# Designing a minibinder for a DUF3168 protein

A tyrosine on a β-strand is the landmark of this site, offering a flat ring to lean on and a hydroxyl for hydrogen bonding. It belongs to our target, a DUF3168 domain-containing protein from Eubacteriales, and lies near a helix dotted with lysines. All structures and binding outcomes here are computational predictions, not measurements, and would need to be confirmed by experiment.

Target sequence: MLSVWNKVNKRMMQKLKTDPDAPYPKLYLTSTDLSGAPTQLPCLYIKSLGEPTTGRDFQNTQCYITSTIELHAYSAASPNGSQTEARKIMDAAGDVMLGMGYELIAGPYPDNREYFRIIARFRRIVGDGDEL

Starting binder, a helical protein of 93 residues: SLSAYSKEELASFYSSLLDLLEEAMNLEDKELSESLNNFINYVAAGKEEFTEKDSPLPEIYELHKELVEHPSEETQKSAYERIKARVEAKKNQ

Here is the predicted structure of the unmutated complex.
């Protein structure tokens, strides 16, 4: 089975936190089920909405999936965070997704609560041999 | 101290731990998944304090303590192998 969201997690960790020039080394990255408000801020939640097979295993040699990733960028309420911080995190994370060949299909939308949140969705069709 | 590790050592370590996190999530082991996610984030941020408040799993916060107090490639490998053993035990249930 293809698993591209782990590759997304690795690239996000690298580009946002661990590379020498990474802009957000203290950003909390999570791909686990975030059923409530994040416990650590600022946060990027990388949610896979699914990797359904496109269904050509017998006929065309390869299995393809459609990978849909929803990103949630969070920043704390003022004065510890800002809408601008959440947007800048989303811009950086979105650039990582675009660099991995994903297409923005929804958002970025603000969805603020007691904290600032930006949400966007990205999609790509990925084959077994595709590099991300 | 976590600063004793090279960036290359840490990058390889994070990559291998993210593979184990994916396995834990596929097994629906929420407790291990949350603990691993916190562990990876704390190591990546250079945070040297990680306790039972950050993970209910003793093996996870003990491994973090070992990484901080006894920095070495062997300590990283030991941590990886012990988490992998936990995942493999779950698969056999």
């Amino acid at each position: 089975m293809l698993s591209v969201w782990n590759k997304v997690n690795k690239r996000m960790m690298q580009k946002l936190k661990t590379d020498p020039d990474a802009p957000y080394p203290k950003l909390y990255l999570t791909s686990t089920d975030l059923s409530g408000a994040p416990t650590q801020l600022p946060c990027l939640y990388i949610k896979s909405l699914g990797e359904p097979t496109t269904g050509r295993d017998f006929q065309n040699t390869q299995c393809y999936i459609t990978s849909t990733i929803e990103l949630h960028a969070y920043s704390a309420a003022s004065p510890n965070g800002s809408q601008t911080e959440a947007r800048k995190i989303m811009d950086a994370a979105g650039d990582v997704m675009l660099g991995m060949g994903y297409e923005l299909i929804a958002g970025p939308y603000p969805d603020n609560r007691e904290y600032f949140r930006i949400i966007a969705r990205f999609r790509r069709i990925v084959g077994d041999g595709d590099e991300l | 101290s976590l600063s004793a590790y090279s960036k290359e050592e840490l990058a390889s370590f994070y990559s291998s731990l993210l593979d184990l996190l994916e396995e834990a999530m596929n097994l629906e082991d929420k407790e291990l998944s949350e603990s691993l996610n916190n562990f990876i984030n704390y190591v990546a941020a250079g945070k040297e304090e990680f306790t039972e408040k950050d993970s209910p799993l003793p093996e996870i916060y003990e491994l973090h303590k070992e990484l901080v107090e006894h920095p070495s490639e062997e300590t990283q490998k030991s941590a990886y192998e012990r988490i992998k053993a936990r995942v493999e035990a779950k698969k056999n249930q």

In the starting model, binder helix 1 runs along the target helix, from Trp5 past Lys10 to Thr18. Binder helix 2 meets the target strand at Tyr28, Leu29 and Thr30. Each variant is made from, and compared with, the parent sequence, meaning the best design so far. Changes always refer to binder positions.

## The target's strand and helix

N26G/N38E is favored by the calculation. Binder position 26, in helix 1, goes from having no steady contact to grazing target Asn6. In helix 2, Glu38 rests on target Tyr28 and hydrogen-bonds to it as Asn38 did, although a carboxylate may be a better partner for the hydroxyl.

Binder helix 1 also rearranges its contacts. Ala11 meets target Pro20, Leu18 trades target Lys10 for Met13 and Gln14, and hydrogen bonds from Ser15 to target Lys10 and Asp19 to target Asn6 disappear. Neither change can be credited alone, and both enter the parent sequence.

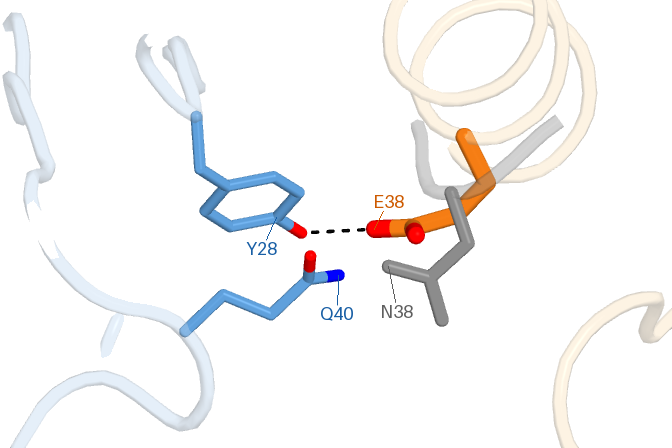
N38E beside target Tyr28 and Gln40, with the old side chain gray, the new one orange and target residues blue. In every panel, a dashed line is a polar contact in that particular model; a bond that most other predictions lack is treated as absent in the text.

E22D, in helix 1, is expected to hurt. Binder Glu22 lies against target Asn6 and Lys10, forms salt bridges with target Lys7 and Lys10, and bonds to Asn6 through its backbone. Aspartate keeps the backbone bond and the Lys7 bridge and adds a hydrogen bond to Asn6, but loses the packing and the Lys10 bridge. Elsewhere, binder Asn41 gains a bond to target Lys17. The cause is uncertain, though a polar group held so close to the backbone may sit awkwardly here.

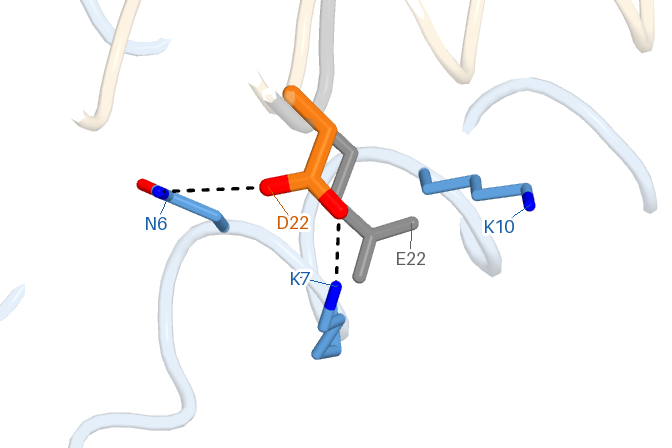
E22D with target Asn6, Lys7 and Lys10.

The calculation strongly disfavors L18W. Binder Leu18, midway along helix 1, nestles against target Met13, Gln14 and Thr18. With tryptophan, the binder cannot be placed reliably on the target, so there are no new contacts to interpret. The large, rigid indole probably needs more room than these facing helices leave.

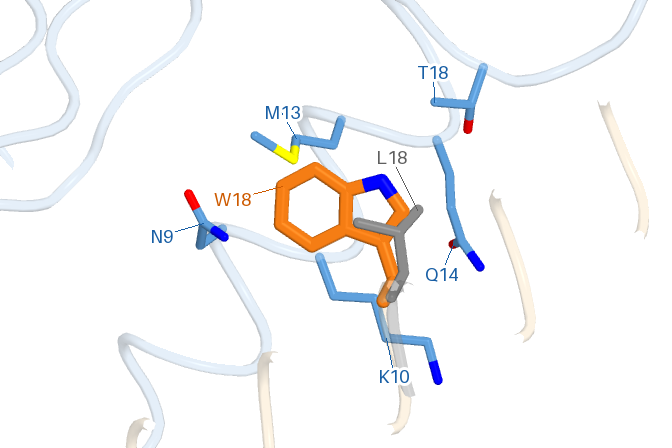
L18W laid onto the earlier design's pose, near target Lys10, Met13, Gln14 and Thr18.

M25H/N41Q is expected to be a much weaker binder. In helix 1, the flexible Met25 spreads over target Trp5, Asn6 and Asn9, whereas histidine reaches only Asn6. In helix 2, Asn41 packs against target Lys17 and Tyr28 and hydrogen-bonds to the backbone of Leu29. Glutamine preserves these interactions and also touches target Met13 and Leu29.

Meanwhile, binder Leu18 leaves target Thr18 and binder Glu22 leaves target Asn6. Lost methionine packing or a longer amide nudging the binder aside could each be responsible.

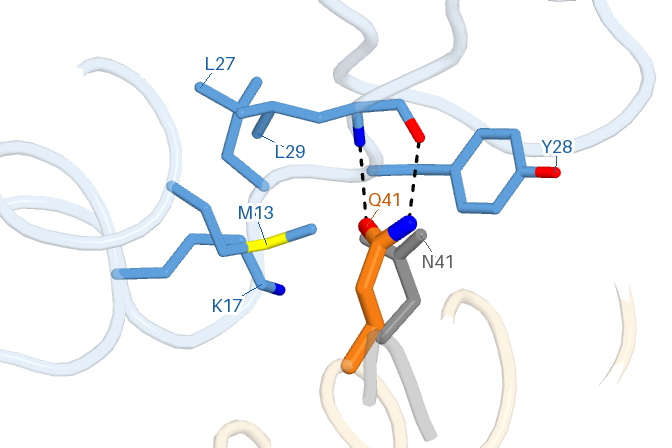
N41Q among target Met13, Lys17, Leu27, Tyr28 and Leu29.

## Around target Lys10 and Leu29

E22Q is expected to make little difference. In place of the helix 1 glutamate, glutamine forms no salt bridges, but it retains the backbone bond to target Asn6 and lies against target Asn6, Lys7 and Lys10. Charge therefore seems dispensable here, perhaps because exposed ion pairs gain little over contact with water. The parent sequence keeps Glu22.

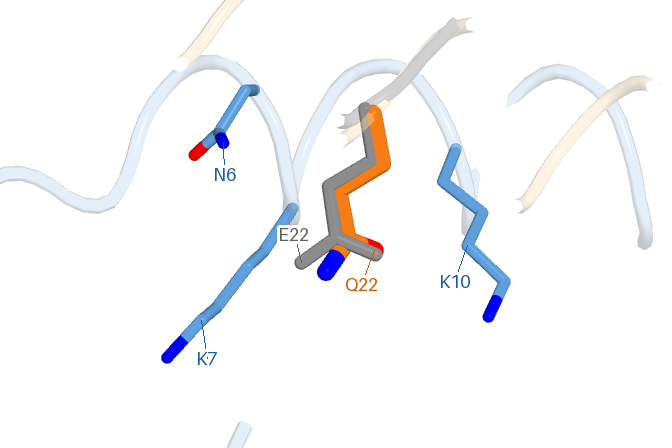
E22Q alongside target Asn6, Lys7 and Lys10.

S15Q/K47L is expected to hurt substantially. Binder Ser15 in helix 1 only brushes target Gln14, and glutamine brushes target Lys10 instead. Binder Lys47, in a loop, has a faint contact with target Gln40 that leucine does not maintain. Binder Ala11 also loses target Pro20, while binder Leu18 exchanges target Thr18 for Lys10. Such light contacts at the changed positions hardly explain the penalty, although the shifts nearby suggest that helix 1 is seated differently.

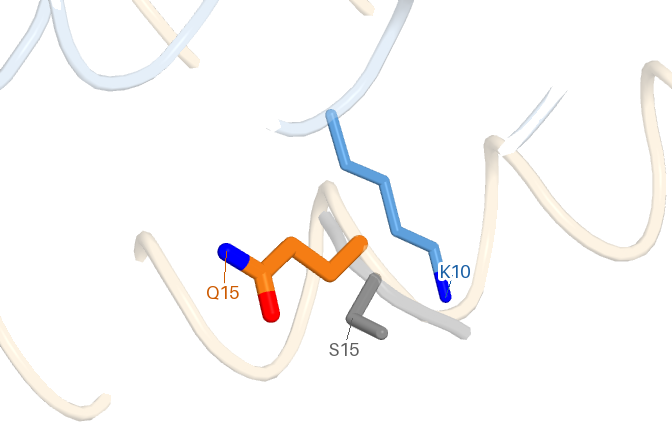
S15Q near target Lys10, with the old binder laid onto the new pose.

N41Y, in helix 2, is heavily disfavored by the calculation. The binder's asparagine fits against target Lys17 and Tyr28 while bonding to the Leu29 backbone, and the tyrosine variant yields no trustworthy complex. An aromatic ring might seem a natural partner for Tyr28, but this position probably needs a compact amide to approach the strand.

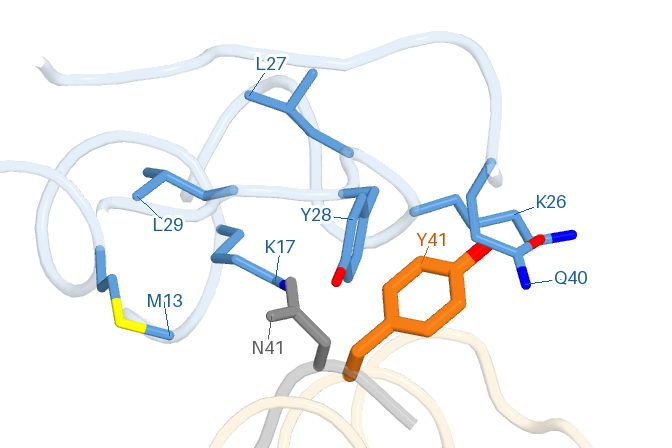
N41Y with target residues including Met13, Lys17, Tyr28 and Leu29.

With D19Y, the design is expected to be a far weaker binder. Binder Asp19 in helix 1 forms a salt bridge with target Lys10, and after the change the binding arrangement is unresolved. Tyrosine removes the charge and adds considerable bulk, so either could be the problem.

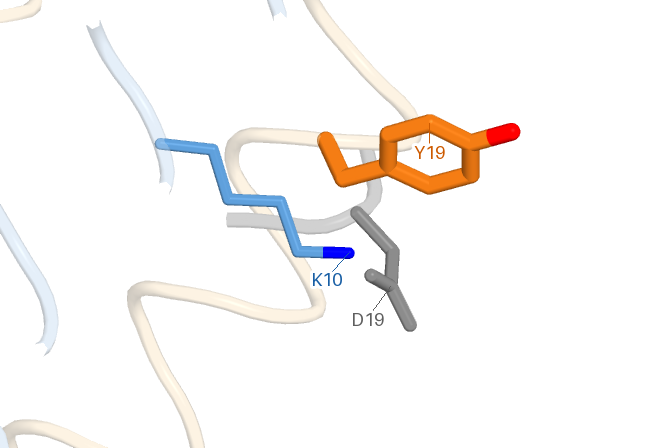
D19Y laid onto the earlier design's pose, beside target Lys10.

## Near target Met13 and Thr32

The calculation is essentially indifferent to L21M. At this helix 1 position, leucine and methionine both just skim target Asn9 and Met13, though binder Leu18 picks up target Lys10 in the variant. One nonpolar side chain seems to serve as well as the other, and Leu21 stays.

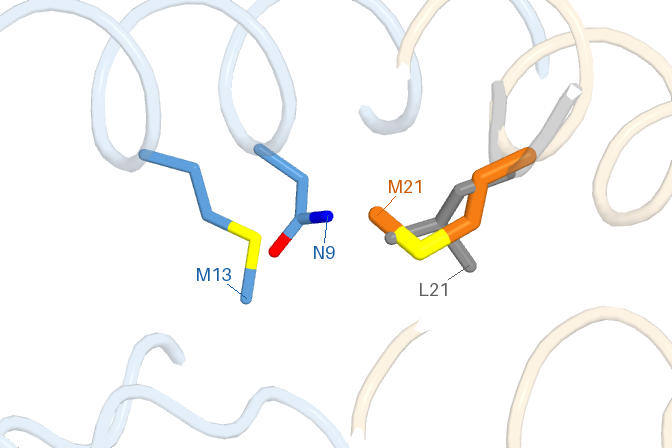
L21M near target Asn9 and Met13.

E34R is expected neither to help nor to hurt appreciably. Glutamate and arginine at this helix 2 position both lean on Thr32 in a target loop, and binder Leu21 settles against target Met13 in the variant. Since reversing the charge matters so little, the contact probably has no particular electrostatic requirement. The change is not retained.

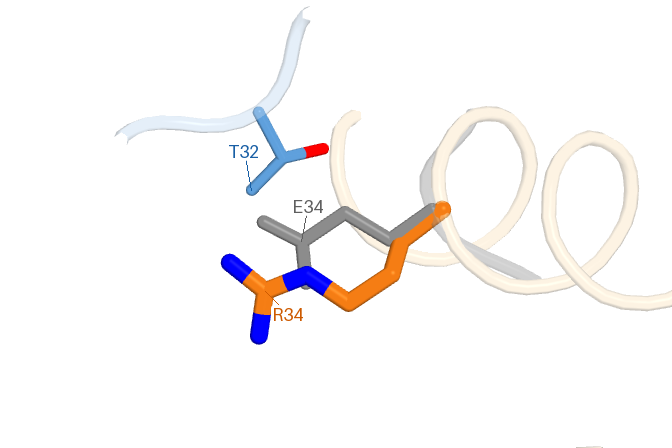
E34R next to target Thr32.

E22A/E34N is likewise expected to bind about as well as the parent sequence. Binder Ala22 gives up the salt bridges and the packing on target Lys10, but keeps both its backbone bond and its packing with target Asn6. Binder Asn34 replaces packing on target Thr32 with a hydrogen bond. Binder Leu18 moves from target Gln14 and Thr18 to Lys10.

The changes could offset each other, but the result again suggests that position 22 can do without charge. Lost salt bridging alone is thus a poor explanation for E22D. Neither change is carried forward.

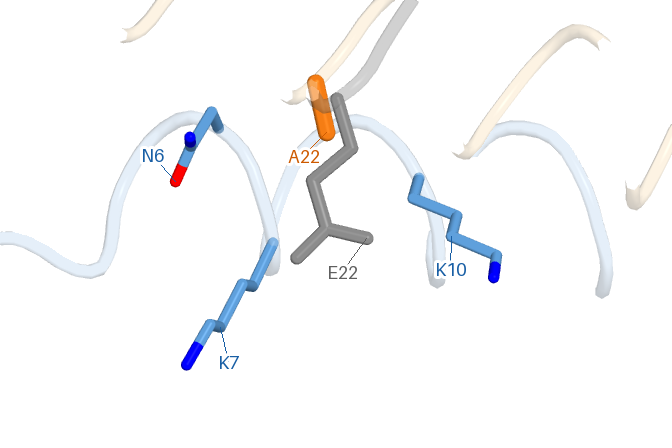
E22A with target Asn6, Lys7 and Lys10.

## Target Thr18, Pro20 and the helix behind them

L18N is expected to help. In helix 1, leucine's packing on target Met13, Gln14 and Thr18 gives way to a hydrogen bond from asparagine to Thr18. Binder Ile40, in helix 2, now rests against target Met13. Taken with the tryptophan result, this suggests that position 18 suits a modest side chain able to pair with the threonine, while another residue covers the methionine. Asn18 joins the parent sequence.

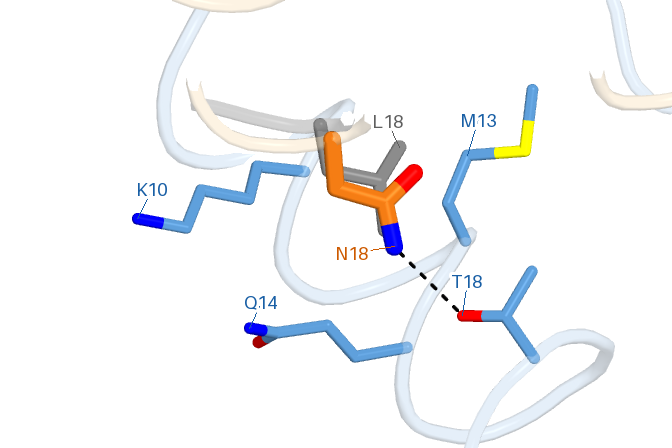
L18N among target Lys10, Met13, Gln14 and Thr18.

K7I, near the start of helix 1, is disfavored by the calculation. The binder's Lys7 lies along target Pro20 and hydrogen-bonds to its backbone, whereas isoleucine makes no lasting contact. Lysine offers a long carbon chain tipped with a hydrogen-bond donor, and the shorter, branched isoleucine probably lacks the reach as well as the donor.

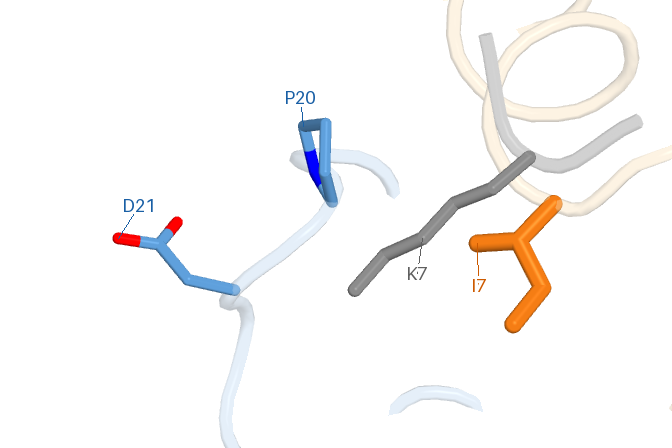
K7I near target Pro20 and Asp21.

E22N/A44N is expected to hurt severely. In the parent sequence, binder Glu22 engages target Asn6, Lys7 and Lys10, while Ala44 in helix 2 lightly touches target Lys17, Thr18 and Pro25. No dependable complex emerges for the variant. Asparagine at 22 may share the awkward fit suggested for aspartate, or a larger residue at 44 may crowd the target. This pair cannot separate those possibilities.

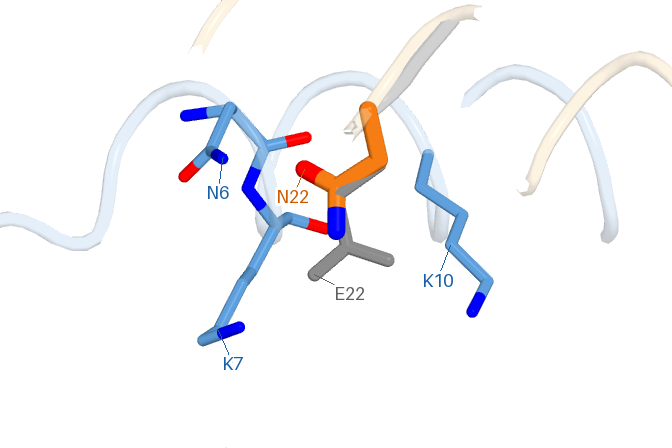
E22N laid onto the earlier design's pose, with target Asn6, Lys7 and Lys10.

Y14L is expected to be a stronger binder. Tyrosine and leucine at this helix 1 position both pack against target Thr18, and elsewhere binder Tyr42 loses a hydrogen bond to target Gln40. These contacts do not account for the gain. Leucine may fit the threonine's methyl group more comfortably or better support the binder's helix. Leu14 is carried forward.

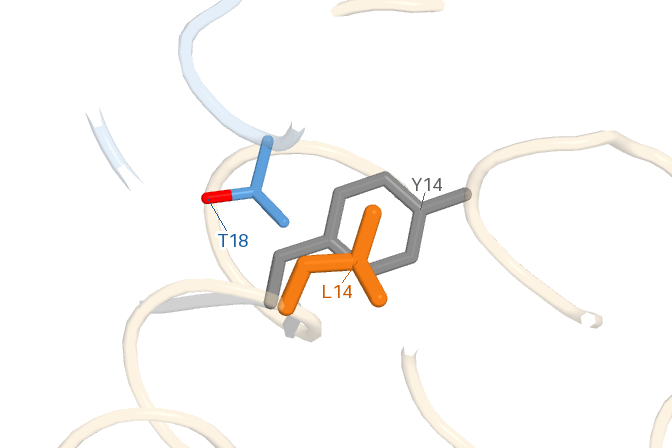
Y14L beside target Thr18.

## The outer helices and the strand contact

For E73I, the calculation shows no real preference. Binder position 73 lies in helix 4, and neither glutamate nor isoleucine makes steady contact with the target. That separation probably explains why so large a change in chemistry has so little effect. Glu73 remains.

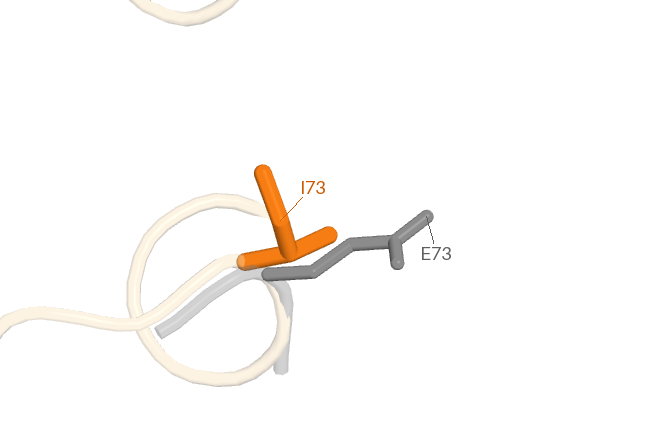
E73I, with no target residue close enough to be drawn.

N41E is strongly disfavored by the calculation. In this parent sequence, Asn41 of binder helix 2 hydrogen-bonds to target Lys17 and the Leu29 backbone while packing against Lys17 and Tyr28. The glutamate variant has no reliable placement, despite the prospect of a salt bridge to the lysine. Glutamate is longer and cannot donate a side-chain hydrogen bond. Together with the tyrosine and glutamine-containing variants, this suggests that both length and amide chemistry matter.

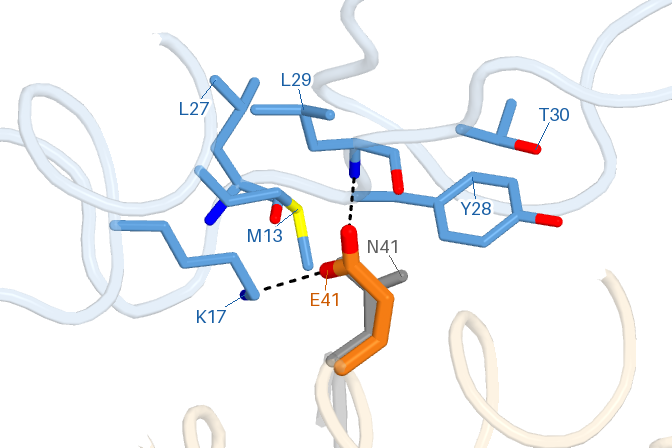
N41E with target residues including Lys17, Tyr28, Leu29 and Thr30.

L63I is expected to leave binding much the same. Neither residue at this position in binder helix 3 holds a contact with the target, and the exchange preserves size and nonpolar character. The parent sequence keeps Leu63.

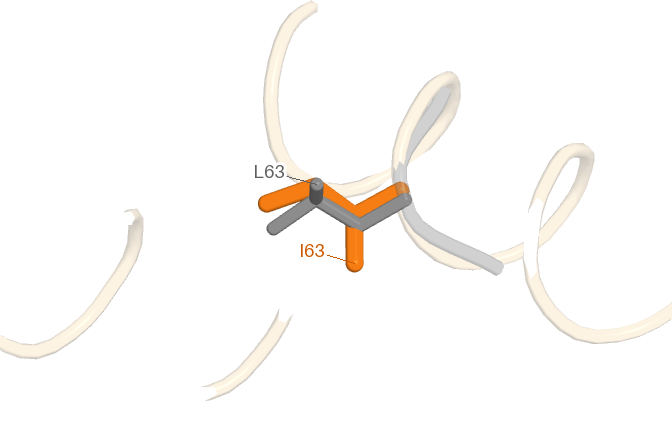
L63I, with no target residue near enough to appear.

## The interface as a whole

The best design carries Y14L/L18N/N26G/N38E. It is expected to be a much stronger binder than the starting design, and its interface is predicted with confidence.

Final sequence: SLSAYSKEELASFLSSLNDLLEEAMGLEDKELSESLNEFINYVAAGKEEFTEKDSPLPEIYELHKELVEHPSEETQKSAYERIKARVEAKKNQ

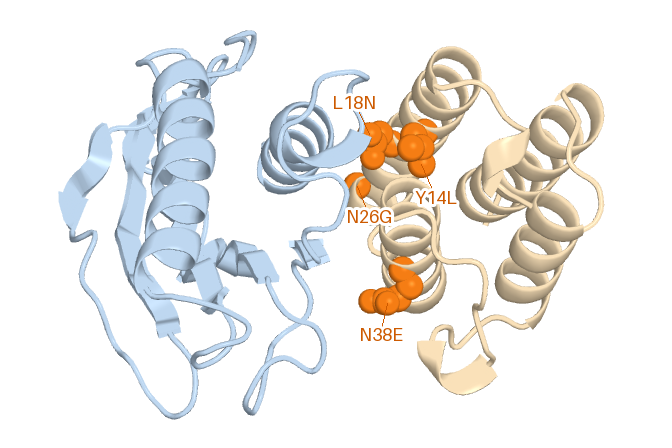
The final complex, with the target pale blue, the binder pale orange and side chains that differ from the start as orange spheres.

Along the target strand, the predictions favor a compact amide at binder position 41, bonding to the Leu29 backbone and to nearby Lys17. Binder Asn37 also bonds to that backbone. Glu38 pairs with target Tyr28, although its benefit is seen only together with Gly26.

Along the target helix, they favor leucine at binder position 14 and asparagine at 18 against target Thr18, with binder Ile40 covering target Met13. They support keeping aspartate at 19 for target Lys10 and a long hydrogen-bond donor at 7 for the target's Pro20 loop. Binder Met25 supplies flexible packing over target Trp5, though its contribution is not isolated. Charge appears optional at binder positions 22 and 34, and the changes tried at 21, 63 and 73 matter little.

The predictions argue against large aromatics at binder positions 18, 19 and 41, glutamate at 41, aspartate at 22 and isoleucine at 7. Overall, they favor moderately sized side chains at the center of the interface, with polar groups placed to meet specific partners on the target.